Student: The target is the bacterial glycine cleavage system H protein, and the site is a patch of loops, strands and helices. The binder is a nanobody, numbered sequentially rather than by an antibody scheme.

Target sequence: MKIPADLYYSPSHEWVRVEGDQAWIGISDYAQHELGDIVFVEMPEPDDELEAGGQLGVIESVKAASTIYSPVGGTVVAINEELEDAPQLINEDPYANYIVVVAMNNPGDLDNLLSAAAYEELCQKEQGGE

Starting nanobody: QVQLVESGGGLVQAGGSLRLSCAASGFDVRYYYMAWYRQAPGKQRELVAAINFFGNTEYADFVKGRFTISRGNAKNTVYLQMNSLSVEDTAVYYCATRRPFLSSGEMDYWGQGTQVTVSS

Here is the predicted structure of the unmutated complex.
Amino acid sequence: MKIPADLYYSPSHEWVRVEGDQAWIGISDYAQHELGDIVFVEMPEPDDELEAGGQLGVIESVKAASTIYSPVGGTVVAINEELEDAPQLINEDPYANYIVVVAMNNPGDLDNLLSAAAYEELCQKEQGGE
Amino acid sequence: QVQLVESGGGLVQAGGSLRLSCAASGFDVRYYYMAWYRQAPGKQRELVAAINFFGNTEYADFVKGRFTISRGNAKNTVYLQMNSLSVEDTAVYYCATRRPFLSSGEMDYWGQGTQVTVSS
Repeated sequence: MKIPADLYYSPSHEWVRVEGDQAWIGISDYAQHELGDIVFVEMPEPDDELEAGGQLGVIESVKAASTIYSPVGGTVVAINEELEDAPQLINEDPYANYIVVVAMNNPGDLDNLLSAAAYEELCQKEQGGE
Repeated sequence: QVQLVESGGGLVQAGGSLRLSCAASGFDVRYYYMAWYRQAPGKQRELVAAINFFGNTEYADFVKGRFTISRGNAKNTVYLQMNSLSVEDTAVYYCATRRPFLSSGEMDYWGQGTQVTVSS
């Protein structure tokens, strides 16, 4: 299980890479393993307004579906259009294949997210707590 | 093992206040969806208040403005502050939680409940 050290993470397994005032958002390696083969990603539209903790989309695999939550609030400035035709790219490299880019309206939202170390601890507890 | 234990219920006069507590074990309340439900005799269980791990709160229309949900992370406990109580608030109050991922939206775990009785 890969957990890059320079990202922020949510307990619902989204990752955030910060570049200036923009947040690049995808799902973690843990999440894509748990989902299995991904067949569809429902994405928002550019200019949509998102709230921190609000739904940004849905990800569907051959065995499950799960809501994708936005870790930060702001305006959608881009979506990863490659996922419309090739959602399995997330299985191949979840950290190279972001889902959306959000222009953050409150950078303080990042303070509510987990470091890679805290996220790794959470993942270990979920596996051991079963 | 996940366990939720409610406390703080009791008898209170109309217009009064109570503070309910839900002590959690087996998971961290910071990272889970936490909710209070209630059930009056002969009625279905209904959502009262919820808080997600981002801190977003949700309240049923009947309780907006009177009740406040919060977390005590150091004590791994969720609270429901209930003000301006009326007889219609008489019910058993339950704490519930669910996982934030691969969830059907239904609550995964429930407490035993604590009785709240509001006298006129």

How do they meet?

Tutor: Every structure and binding verdict here comes from computation, not experiment. In the binder's CDR1, Y31 rests against target P11, L114 and L122. In CDR2, F53 meets target P11 and S12, F54 covers A52, G53 and P71, and N56 hydrogen-bonds to the A52 backbone. In CDR3, P100 touches target S12, F101 lies among H13, A31, E34, L35 and S66, and L102 meets L35.

Student: What does N52L/F54I/R98Q/P100L do?

Tutor: It is predicted to be harmful. It alters the F54 and P100 packing, along with N52 and R98, which graze target G53 and Y69. The candidate cannot be placed reliably, so its new contacts are unknown.

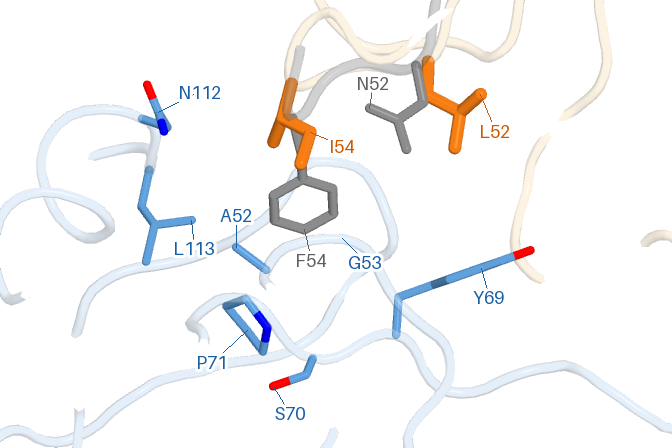
F54I and N52L near target A52, G53 and P71, with old side chains gray, new ones orange and target residues blue. Throughout, dashed lines are the polar contacts of just the one model drawn; the text goes by what most predictions agree on, which may be fewer bonds.

Student: And Y31M/F54T/N56M?

Tutor: This is predicted to diminish binding. Two packing rings and the side chain bonded to target A52 are replaced together. No dependable pose emerges, and no single substitution can be blamed.

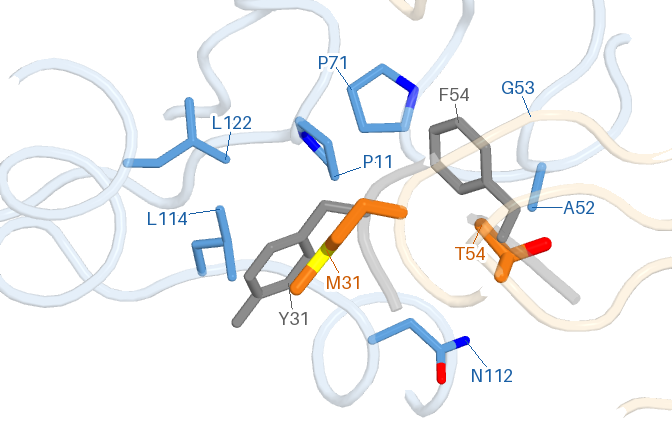
F54T and Y31M with target P11, A52, P71 and L122.

Student: What about Y31N/F101M/L102T?

Tutor: The prediction is harmful, with the placement uncertain. Giving up hydrophobic bulk against both target P11 and the helix carrying L35 may be the cost.

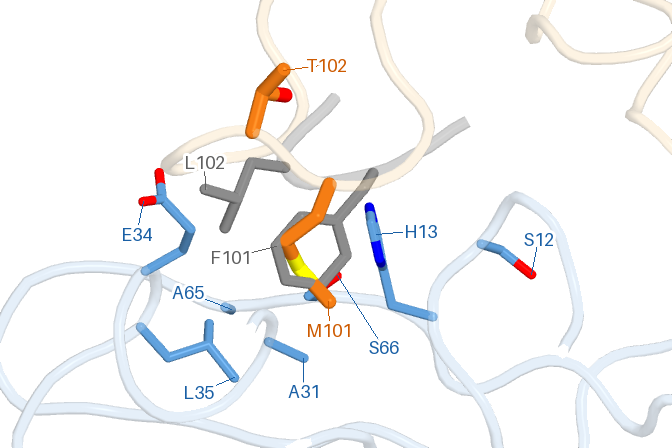
F101M and L102T beside target H13, E34 and L35.

Student: How does D28I/F54L/P100L/E106G fare?

Tutor: It is predicted to diminish binding. Binder D28 and E106 have no stable contacts, whereas F54 and P100 do, but without a trustworthy pose the cause stays open.

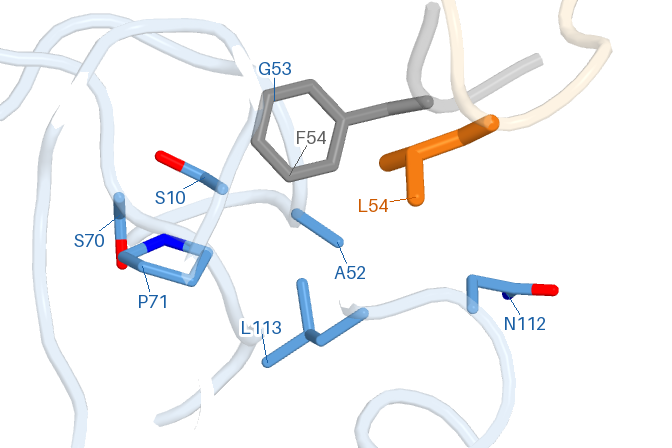
F54L near target A52, G53, P71 and N112.

Student: And F54L alone?

Tutor: That is predicted to be helpful, and it becomes the working design. Leucine keeps target P71 and trades A52 and G53 for L113, while binder Y31 loses L114. An aliphatic side chain may suit that hydrophobic pair. The previous candidate's setback therefore seems to involve its other substitutions.

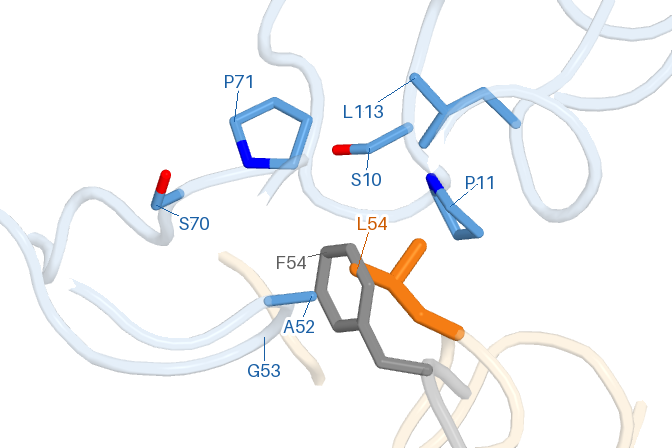
F54L near target A52, P71 and L113.

Student: What follows from G26Y/Y31K/N56H/F101L?

Tutor: It is predicted to be very harmful, and no pose is convincing. Binder G26 has no regular partner, but the other substitutions remove rings from target P11 and H13 and change the side chain bonded to A52.

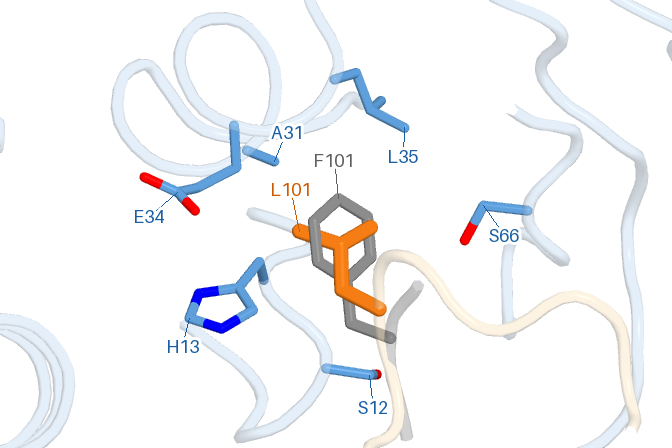
F101L among target H13, A31, E34 and L35.

Student: And Y31F/L54T/R99H/S103Y?

Tutor: Predicted binding diminishes sharply. Threonine may cover target P71 and L113 less well than leucine, and tyrosine adds bulk where binder S103 brushes A65. These are guesses, since the candidate has no reliable placement.

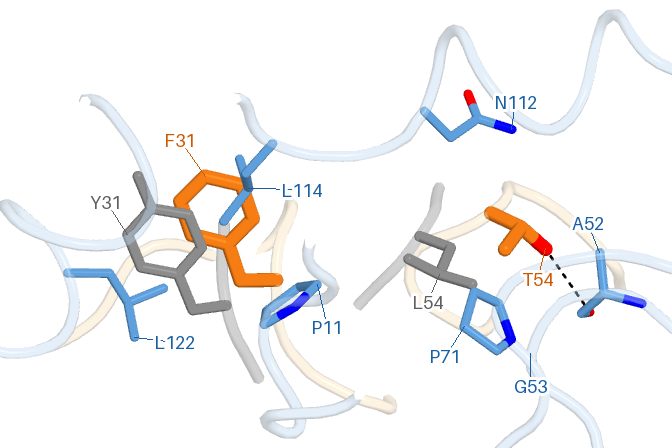
L54T and Y31F with target P11, P71 and L122.

Student: What does Y32R/F53W/P100N do?

Tutor: It is predicted to boost binding and is carried forward. The pose shifts. Where F53 meets target P11, S12 and Y69, the larger W53 spans S10, P11, N112 and L113. Binder N100 keeps S12, and both touches P11 and hydrogen-bonds to its backbone, acting plausibly as the donor that proline cannot be. Position 32 has no lasting contact either way. Binder Y31 regains L114, L102 gains E34, and L54 swaps P71 for N112, so the credit belongs to the set.

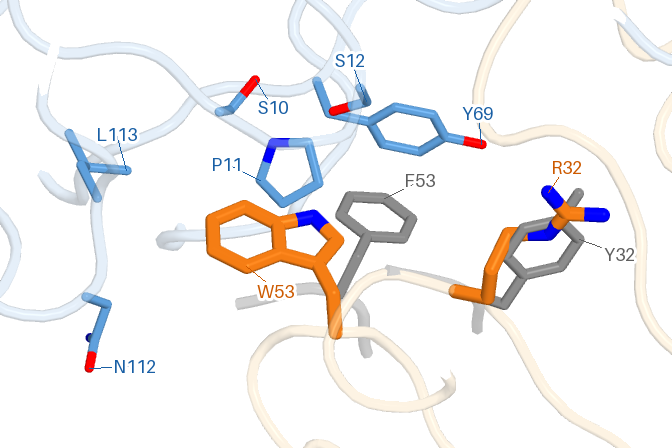
F53W and Y32R with target S10, P11, Y69 and L113.

Student: How about Y31L/L54S/N56L/S104G?

Tutor: This combination is predicted to be helpful and becomes the working design. Binder L31 retains only target P11, but S54 replaces packing against A52 and N112 with a hydrogen bond to the A52 backbone. L56 merely skims that loop, and position 104 stays unengaged. Binder N52 now bonds to the G53 backbone, while W53 bonds to S12 and exchanges N112 for G53. A small polar residue at 54 may let CDR2 settle against exposed backbone, though no candidate isolates it.

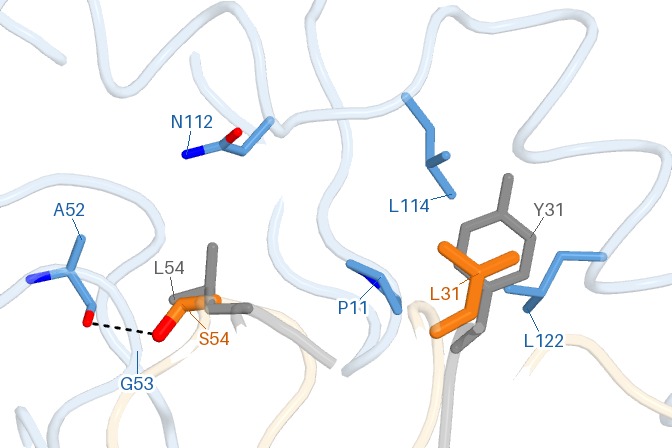
Y31L and L54S near target P11, A52, G53 and L122.

Student: What if W53F restores phenylalanine?

Tutor: That is predicted to diminish binding. F53 keeps target S10 and P11 and picks up Y69, but loses G53, P71, L113 and the S12 hydrogen bond. Binder N100 also loses its bond to P11. A new bond from binder S54 to G53, and relief of a like-charge approach between binder D108 and target E130, do not compensate. Tryptophan's breadth and ring NH probably both matter.

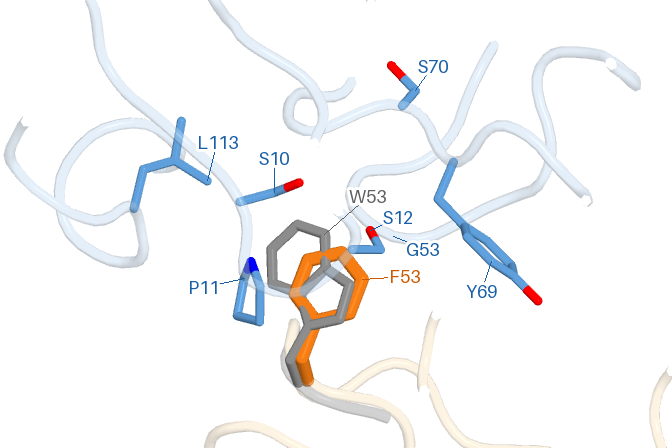
W53F beside target S10, P11, S12 and Y69.

Student: And Y33M?

Tutor: It is predicted to boost binding, so the working design takes it on. Binder Y33 has no consistent contact, whereas M33 lies against target Y69. Binder R98 gains a hydrogen bond to Y69, R99 gains one to the E126 backbone, and L31 reaches L122, although N100 leaves P11 and S12. Flexible methionine may fit beside the target's ring more easily than tyrosine does.

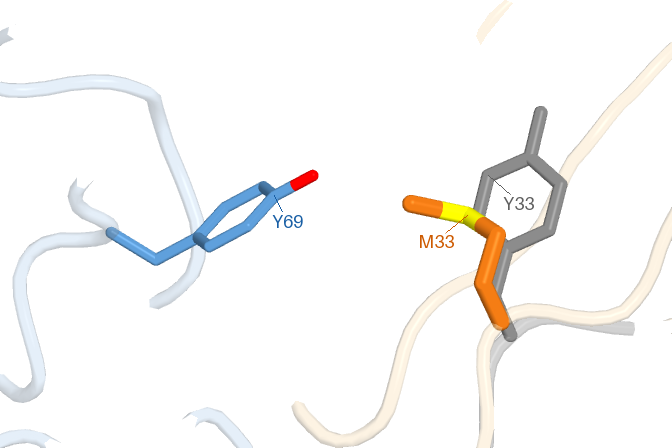
Y33M beside target Y69.

Student: What about G26Y/W53N/L102S?

Tutor: A large drop in binding is predicted, with no credible pose. Small polar residues probably cannot replace W53's broad coverage, or L102's packing against target H13, Y30, A31 and E34.

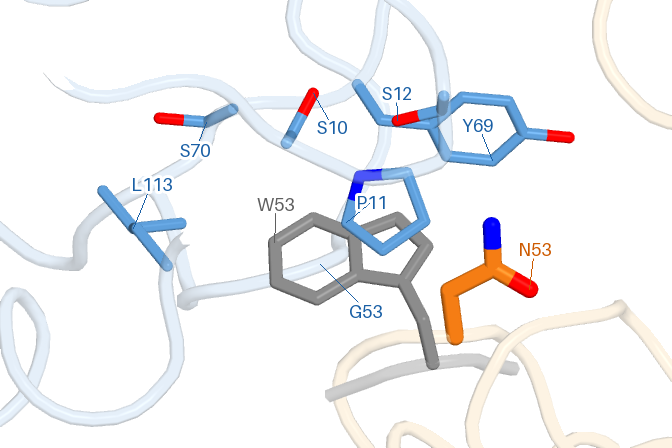
W53N, overlaid on the working design's pose, near target S10, P11, S12 and L113.

Student: And L56V/R99E/L102D/G104S?

Tutor: That is predicted to be strongly harmful. Its placement is unresolved, but it puts acids where binder R99 meets target E126 and L102 meets E34. Charge repulsion and lost packing are plausible causes.

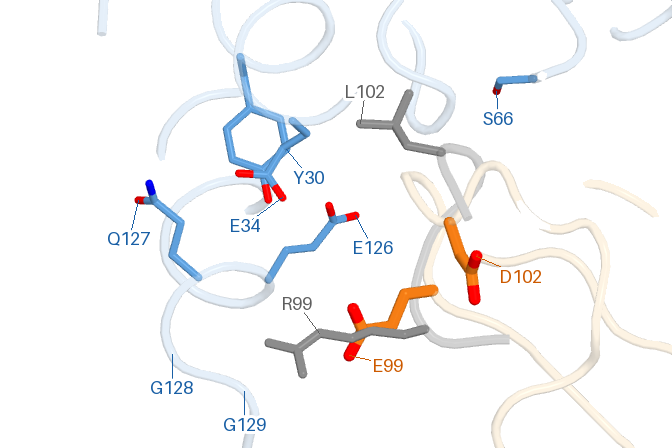
L102D and R99E, overlaid on the working design's pose, near target Y30, E34 and E126.

Student: How does W53L do?

Tutor: By itself, it is predicted to diminish binding greatly, leaving no dependable pose. Leucine has neither a broad ring to spread from target P11 to L113 nor a donor for S12. Hydrophobicity alone appears insufficient here.

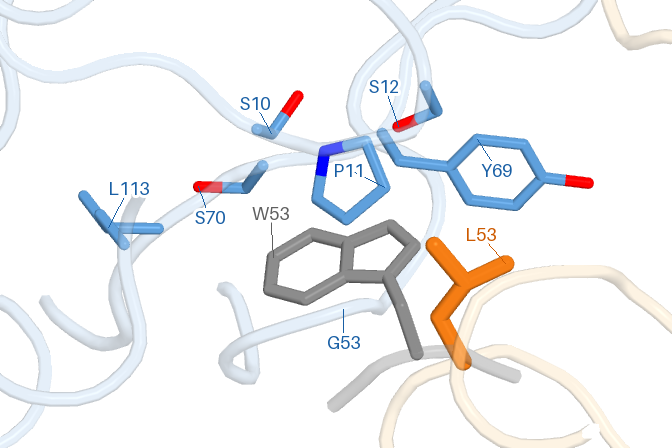
W53L near target S10, P11, S12 and L113.

Student: And L31V?

Tutor: It is predicted to be harmless, with binding essentially unchanged. Valine touches target P11 and L122 just as leucine does, suggesting some latitude in size. The working design keeps L31.

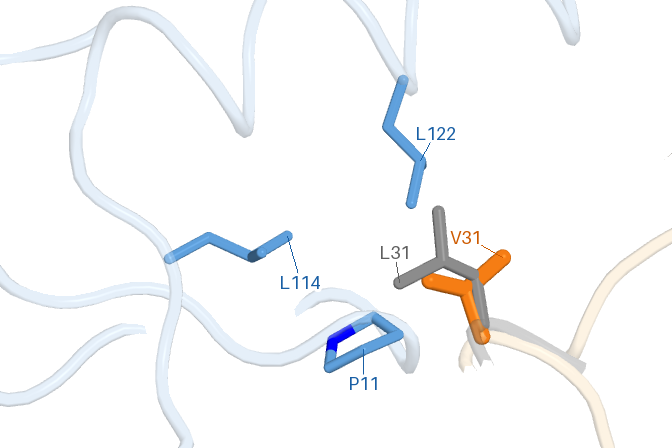
L31V with target P11, L114 and L122.

Student: What does R30E/L31Y/S54Y do?

Tutor: The prediction is very harmful. Binder Y31 adds target L114, and Y54 meets A52, G53 and N112 and bonds to D109. Position 30 stays out of contact, while binder D28 gains a salt bridge to K125. However, S54's bond to A52 disappears, as do M33's contact with Y69, W53's with P71 and R99's with E126. The bulky rings may displace interactions worth more than those they add.

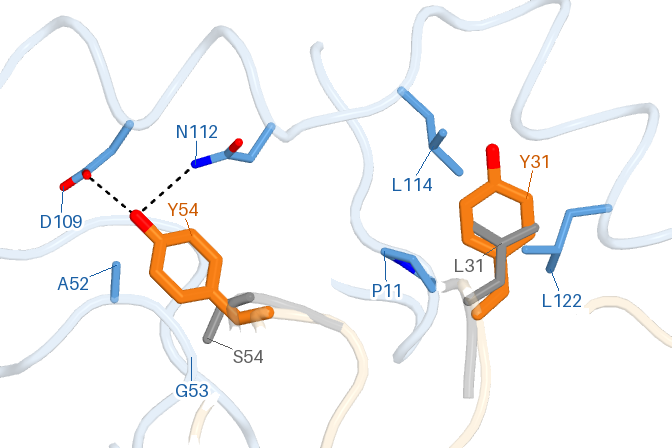
S54Y and L31Y with target P11, A52, D109 and L114.

Student: And N52A/W53F/N100L/G104S?

Tutor: It is predicted to diminish binding severely, and no clear pose results. It removes the side chains that bond to target G53 and S12, and changes N100, which rests against E126. W53F is already unfavorable alone in an earlier design, but its share here is unknown.

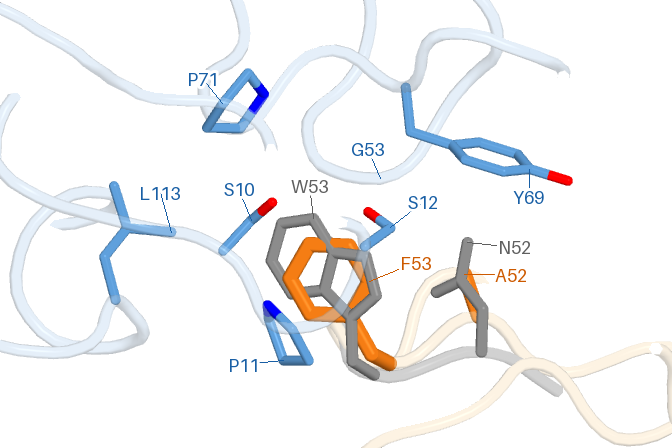
W53F and N52A near target P11, S12, G53 and P71.

Student: Which design comes out best overall?

Tutor: The working design carrying Y31L/Y32R/Y33M/F53W/F54S/N56L/P100N/S104G. It is predicted to bind far better than the start, with a confidently modelled interface.

Its sequence: QVQLVESGGGLVQAGGSLRLSCAASGFDVRLRMMAWYRQAPGKQRELVAAINWSGLTEYADFVKGRFTISRGNAKNTVYLQMNSLSVEDTAVYYCATRRNFLSGGEMDYWGQGTQVTVSS

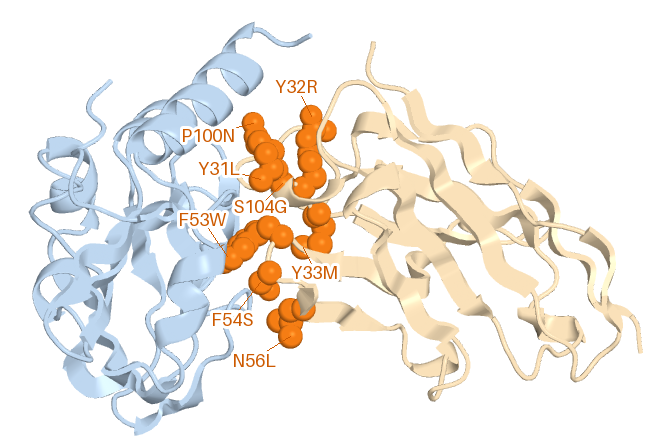
The whole final complex, with the target pale blue, the binder pale orange and side chains that differ from the start as orange spheres.

Student: So what does this target want from a binder?

Tutor: The predictions most clearly favor tryptophan at binder 53, covering target S10, P11, G53, P71 and L113 and bonding to S12. Beside it, they favor small polar residues, N52 and S54, that bond to the backbone of target G53 and A52. In CDR1, they favor methionine at 33 against target Y69, and accept leucine or valine at 31 against P11 and L122.

In CDR3, the favored design has R98 bonding to target Y69, R99 and N100 engaging E126, and hydrophobic L102 against H13 and the Y30 to E34 helix. Aromatic F101 covers target P11, S12 and Y69, with its backbone bonded to S66. These positions change only in combinations, so their individual needs are less certain.

The predictions argue against shrinking W53 and, more tentatively, against acids at 99 and 102 or tyrosines together at 31 and 54.